The target was a PilZ domain-containing protein from Gammaproteobacteria.

Target sequence: MNASAPSPRQGILLLKIKDVNSLYISYMPFLKNGGLFAPTAQRYNLGDEVALLVTLIDESERLSVAGKVVWITPVGAQGNRTAGVGIQFNESSESEAARQRIEGLLAGSLTSERPTQTM

Starting binder sequence: SEEERYEANFRVLLEALQGRDPNPSASLSVNKIYFMTGSENPKLALDVLREVLKKQSKEKLRKLKEKLEPKKGEPFIGGAIKIIDELLAQ

This is the structural model for those sequences.
């Protein structure tokens, strides 16, 4: 039964991104190597290593990218912010491919100052 | 404490910006930093934004300023415009 207990360095984080708006909200382009914000109530520490498995509905595509926790929005954060973690991608060919794919999907969506209340 | 966690959050985020990769979208970065921080510490959020924007070309900064100008009355956006003006003056 121990398979359900996460270890201090588990981590596989499944992120299902259902549409381009959700991808826009999740993407952290300013991080070295790129990154994604993953909504979750699971507790993490800054610096934890994480494997992201991302499903992109637009392409029926799955991305696998290793990274580390660089930001934490805790459960109950003020300002209606979604609890979760920001994951900086490790330097890798997988990270570069993920950045290029994400930015390609967002290219049509980055032409306006979109309201973010649609999250 | 909560304040210590908040400062650690920003410090780790600032460290994650170090390196030579340019930010591919300054406009997206402004929006994401604002919504991620919740505007509760706009000065620290602007410090993060400055590190992002200083890697951008002057052409990108001018275009970003044009996009931000209609909202200059908002405190975070006003701070972002001030940062852009400082960077363009270098």

All structures and effects on binding described here are a prediction model's estimates, not measurements.

The first variant changed L to H at position 28, in the binder's second helix. Predicted affinity was much higher. Leucine had rested against target Y24 and L110, whereas histidine lay against Y24, Y27 and P29 and hydrogen-bonded to the Y24 backbone. A ring that can also form a hydrogen bond apparently suited this aromatic patch, outweighing losses elsewhere, including binder M36's backbone bond to target R81. This became the best design so far.

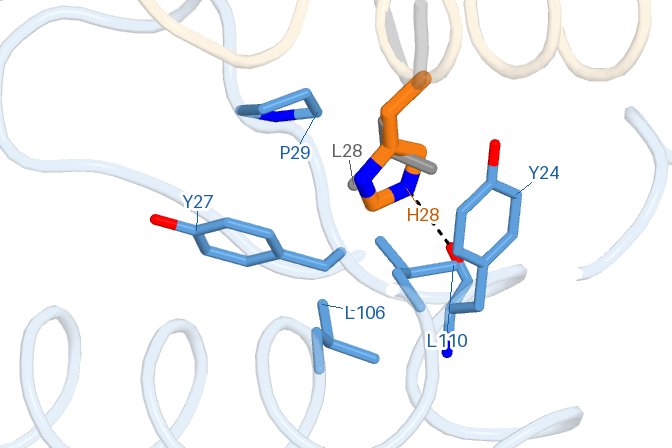
L to H at position 28, with the old side chain gray, the new one orange, and target Y24, Y27, P29, L106 and L110 blue. Throughout, dashed lines are the polar contacts of just the one model drawn; the text goes by what most predictions agree on, which may be fewer bonds.

Changing R to W at position 20, in the loop after the binder's first helix, put the design far behind in the prediction. Arginine had formed a salt bridge with target E103, hydrogen-bonded to the P29 backbone and touched F30 and K32. The variant could not be placed reliably. Tryptophan cannot form that salt bridge, which probably mattered more than removing a positive charge near target R99.

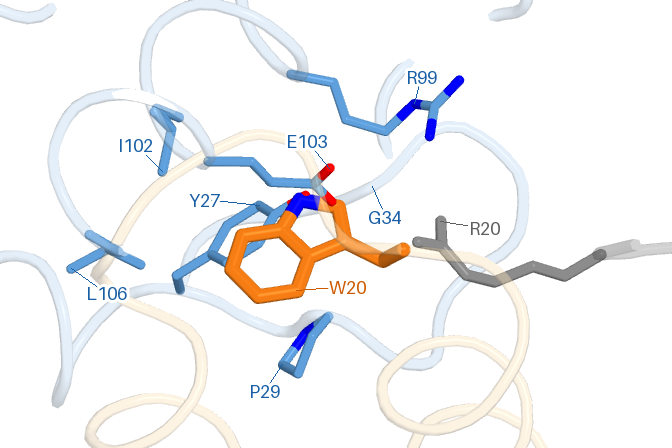
R to W at position 20, overlaid on the earlier pose, with target P29, R99 and E103.

With I to F at position 33, in the binder's second helix, the modelled interaction got much weaker. Isoleucine had sat against target F30, and with phenylalanine no dependable binding arrangement emerged. The larger, rigid ring may not have fitted beside the target's own.

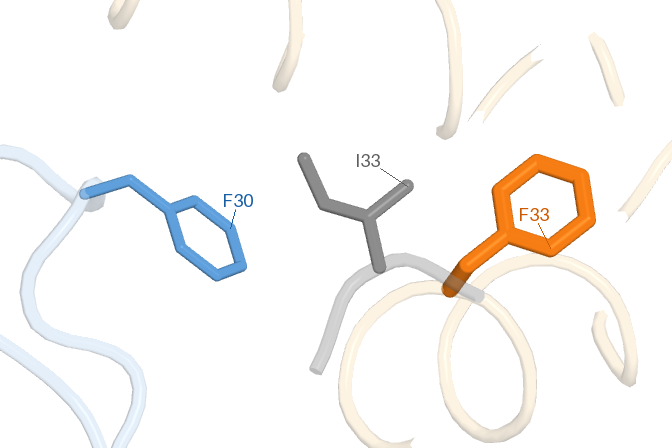
I to F at position 33, beside target F30.

Another variant combined A to G at position 8, in the binder's first helix, with I to V at 33 and Y to W at 34, in the second. It came out far behind in the prediction. The original residues had grazed target L46 and contacted F30 and T118, respectively; the variant's placement was uncertain. Glycine can loosen a helix, valine offers less nonpolar surface and tryptophan needs more room, but their effects could not be separated.

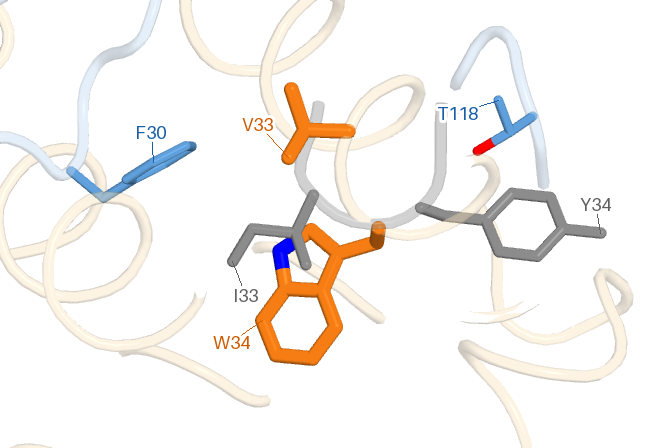
I to V at position 33 and Y to W at 34, overlaid on the earlier pose, with target F30 and T118.

N to Y at position 9, in the binder's first helix, came with Q to D at 18 and P to Y at 24, in the following loop. Together they were expected to hurt greatly. Binder N9 had touched target W71 and hydrogen-bonded to the I72 backbone, Q18 had brushed target K32, and P24 had met target P29 and F30. No convincing complex remained, perhaps because tyrosine could replace neither the short amide nor the loop-stiffening proline.

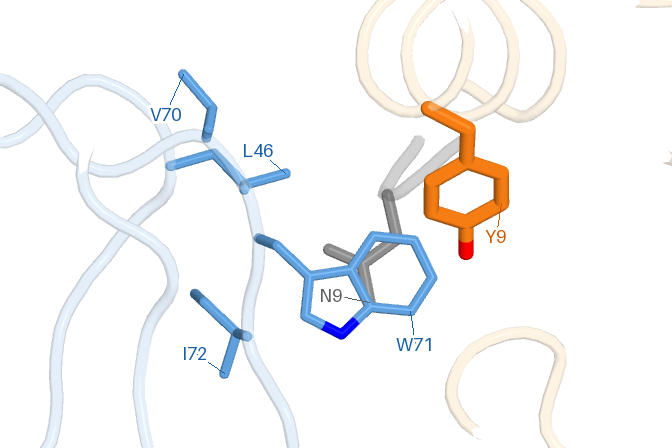
N to Y at position 9, overlaid on the earlier pose, with target V70, W71 and I72.

Predicted affinity was far lower for A to R at position 16, in the binder's first helix, together with H to Q at 28 and T to S at 37, in the second. Binder A16 had nestled against target V70, with its backbone hydrogen-bonded to target K32 and Q88, and T37 had touched target W71. The model could not settle on a placement. Crowding by arginine was plausible, but the favorable histidine ring and threonine's methyl group were also gone.

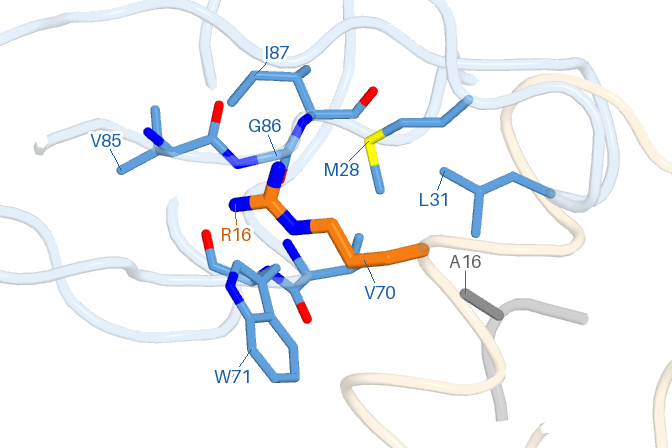
A to R at position 16, overlaid on the earlier pose, with target L31, V70 and W71.

The next variant carried F to K at position 10, in the binder's first helix, plus H to I at 28 and K to M at 32, in the second. The modelled interaction weakened sharply, with no trustworthy arrangement. Binder F10 had leaned on target W71, while H28 and K32 had hydrogen-bonded to the backbones of target Y24 and I25. The mutations put a charge beside an aromatic ring and nonpolar side chains beside backbone polar groups, and any could have contributed.

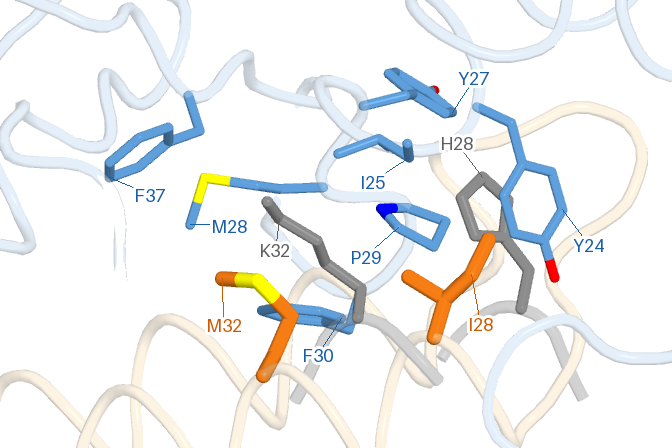
K to M at position 32 and H to I at 28, overlaid on the earlier pose, with target Y24, I25 and F30.

R to Q at position 5, in the binder's first helix, Y to Q at 34, in the second, and K to G at 71, in a loop, were jointly expected to hurt badly. Binder Q5 gained contact with target I72, but positions 34 and 71 both let go of target T118. The binder shifted, separating its A16 from target V70 and Q88 and its R20 from F30. The new contact apparently could not offset this.

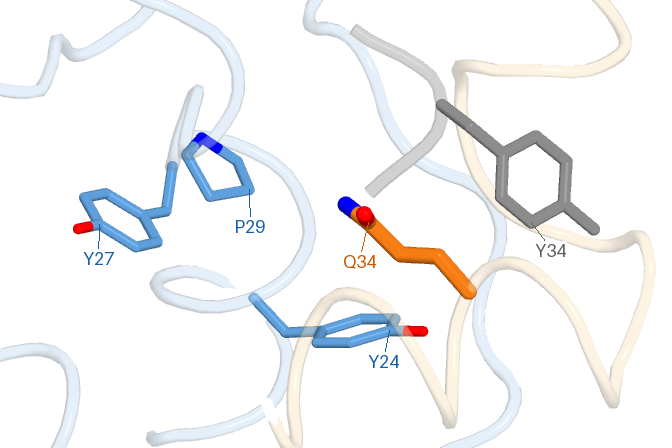
Y to Q at position 34, with the old binder overlaid on the new pose, near target Y24, Y27 and P29.

A variant with L to S at position 17, in the binder's first helix, and F to R at 35 and M to L at 36, in the second, came out ahead in the prediction. Positions 17 and 35 had pressed against target F30 and I25, respectively, and now made only glancing contacts. Binder L36 gave up methionine's contacts with target M28 and F30, but kept W71, reached F37 and restored the backbone bond to R81. Branched leucine may have fitted this aromatic surface better, though no mutation was isolated. All three entered the best design so far.

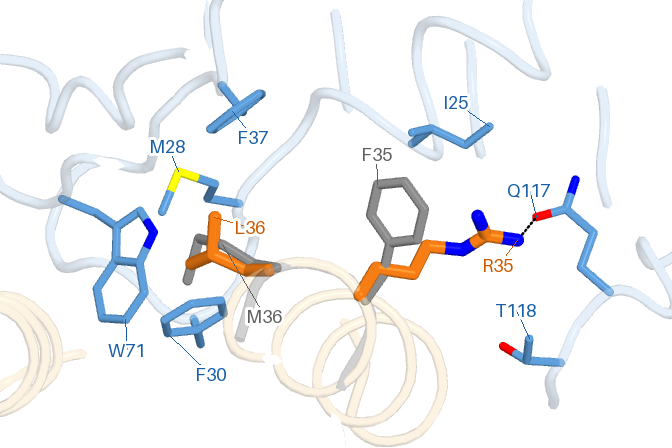
M to L at position 36 and F to R at 35, with target I25, M28, F30, F37 and W71.

V to I at position 52, in the binder's third helix, was expected to help. Both residues touched target F30, but now binder S17 and R20 also settled against that ring, and R20 hydrogen-bonded to the target L31 backbone, although binder V48 lost contact with F30. The extra carbon probably filled the space around the ring more snugly. This became the best design so far.

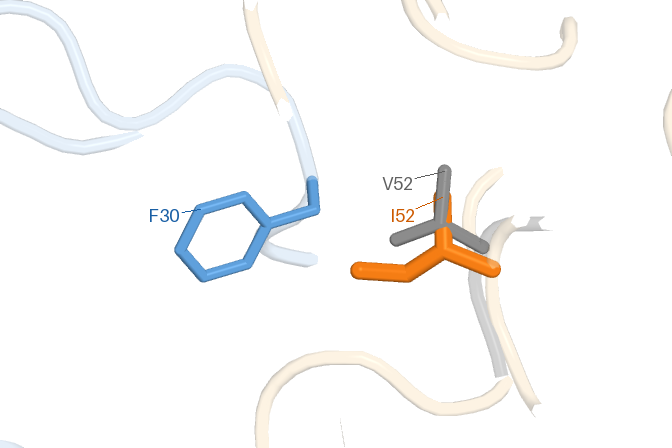
V to I at position 52, beside target F30.

Predicted affinity was lower after K to S at position 32, in the binder's second helix. Lysine had stretched along target M28, P29 and F30 and hydrogen-bonded to the I25 backbone. Serine kept only F30, presumably being too short for the rest. Gains elsewhere, including a salt bridge between binder E40 and target R81, did not compensate.

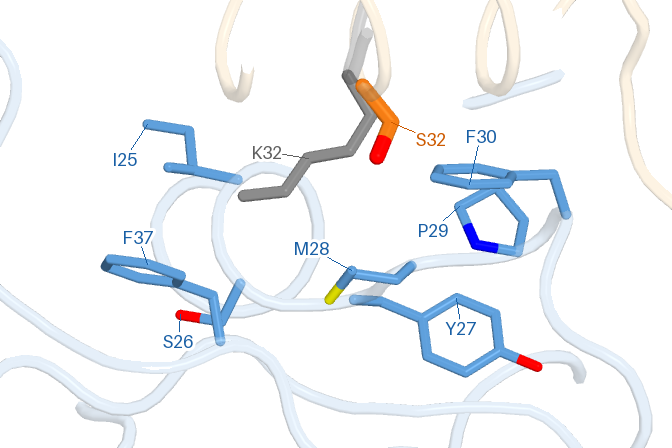
K to S at position 32, with target I25, M28, P29 and F30.

The modelled interaction became much weaker with L to F at position 13, in the binder's first helix. Phenylalanine kept leucine's contacts with target F30 and W71 and added L31. However, binder S17 and R20 lost F30, and R20 lost its bond to the target L31 backbone, suggesting that the larger ring displaced its neighbors.

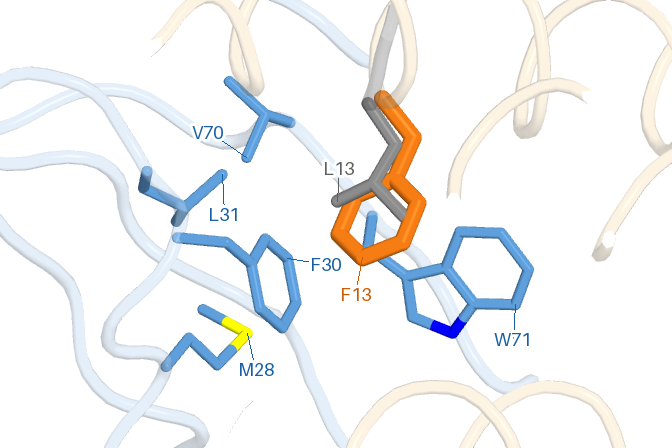
L to F at position 13, with target F30, L31 and W71.

P to V at position 22, in the loop after the binder's first helix, left the design behind in the prediction. Either residue only skimmed target R99, but nearby binder R20 lost contact with target F30 and K32. Proline may have helped hold the loop in shape. The salt bridge from binder E40 to target R81 appeared again, without offsetting the loss.

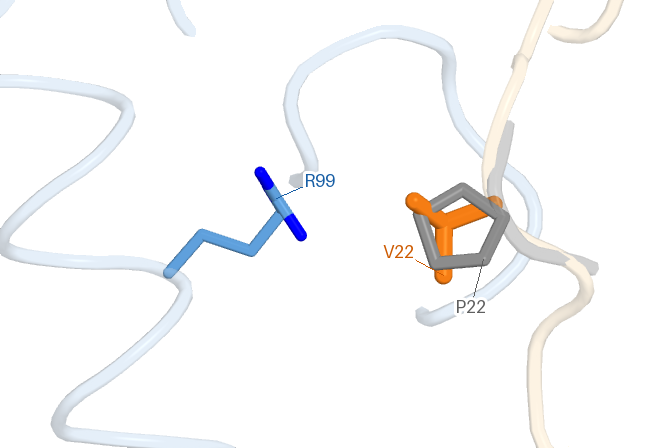
P to V at position 22, near target R99.

A to V at position 8, in the binder's first helix, was expected to hurt. Both side chains only grazed target L46, so the contacts did not explain the result. Valine's poorer fit to helical geometry was one possibility.

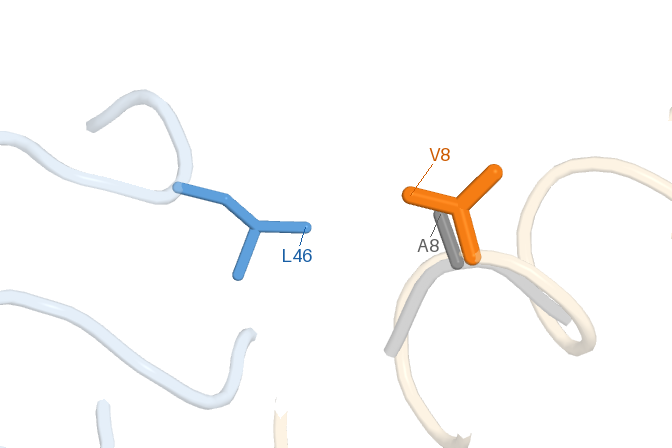
A to V at position 8, near target L46.

For A to Y at position 16, in the binder's first helix, predicted affinity was much lower, and no reliable placement was found. Alanine had let the binder's backbone approach target K32 and Q88 closely enough to hydrogen-bond. Tyrosine, like arginine earlier, was probably too large for this spot against target V70.

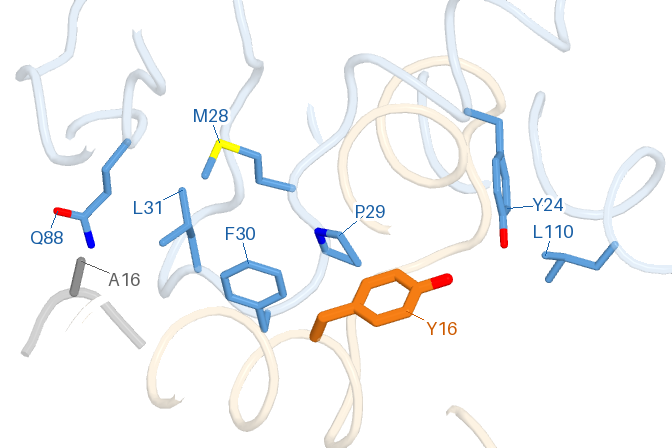
A to Y at position 16, overlaid on the earlier pose, with target F30, L31 and Q88.

A to I at position 8 and L to Y at 13, in the binder's first helix, were combined with N to F at 31, in the second. The variant came out far behind in the prediction, with its placement unresolved. Binder N31 had touched target M119 and hydrogen-bonded to Y24, a bond that phenylalanine's side chain cannot make. The other mutations resembled the unfavorable valine at 8 and phenylalanine at 13, so the cause may have been shared.

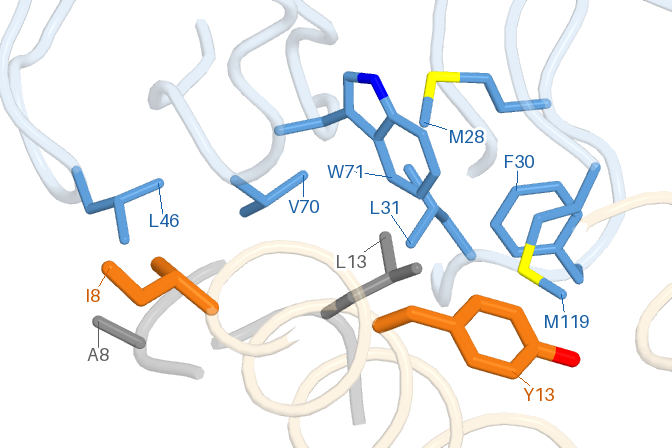
L to Y at position 13 and A to I at 8, with target F30, L46 and W71.

The best design overall came out far ahead of the start in the prediction, with a confidently modelled interface. It carried L to S at position 17, L to H at 28, F to R at 35, M to L at 36 and V to I at 52.

Final binder sequence: SEEERYEANFRVLLEASQGRDPNPSASHSVNKIYRLTGSENPKLALDVLREILKKQSKEKLRKLKEKLEPKKGEPFIGGAIKIIDELLAQ

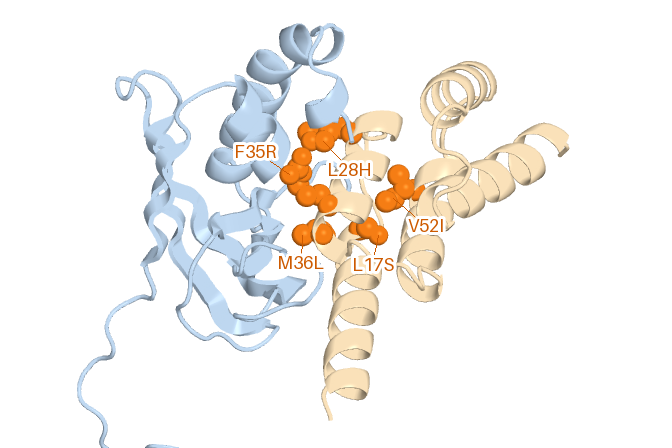
The final complex, with the target pale blue, the binder pale orange and the mutated side chains as orange spheres.

On this target, the predictions favor closely fitted nonpolar side chains around target F30 and W71: leucine at binder position 13 and isoleucine at 33 and 52. Binder F10, L36 and T37 also cover W71, though they were changed only in combinations.

Around these, the predictions favor polar residues that reach the target's backbone: histidine at binder position 28 for target Y24, lysine at 32 for I25, and arginine at 20 for P29 and L31, with its salt bridge to E103. Binder N9 and N31 add hydrogen bonds to target I72 and Y24, but were not tested alone. Alanine is preferred at binder positions 16 and 8, and proline at 22. The changes to avoid are aromatic rings at binder positions 13, 16, 20 and 33, a short side chain at 32, and new contacts gained at the cost of those around target F30.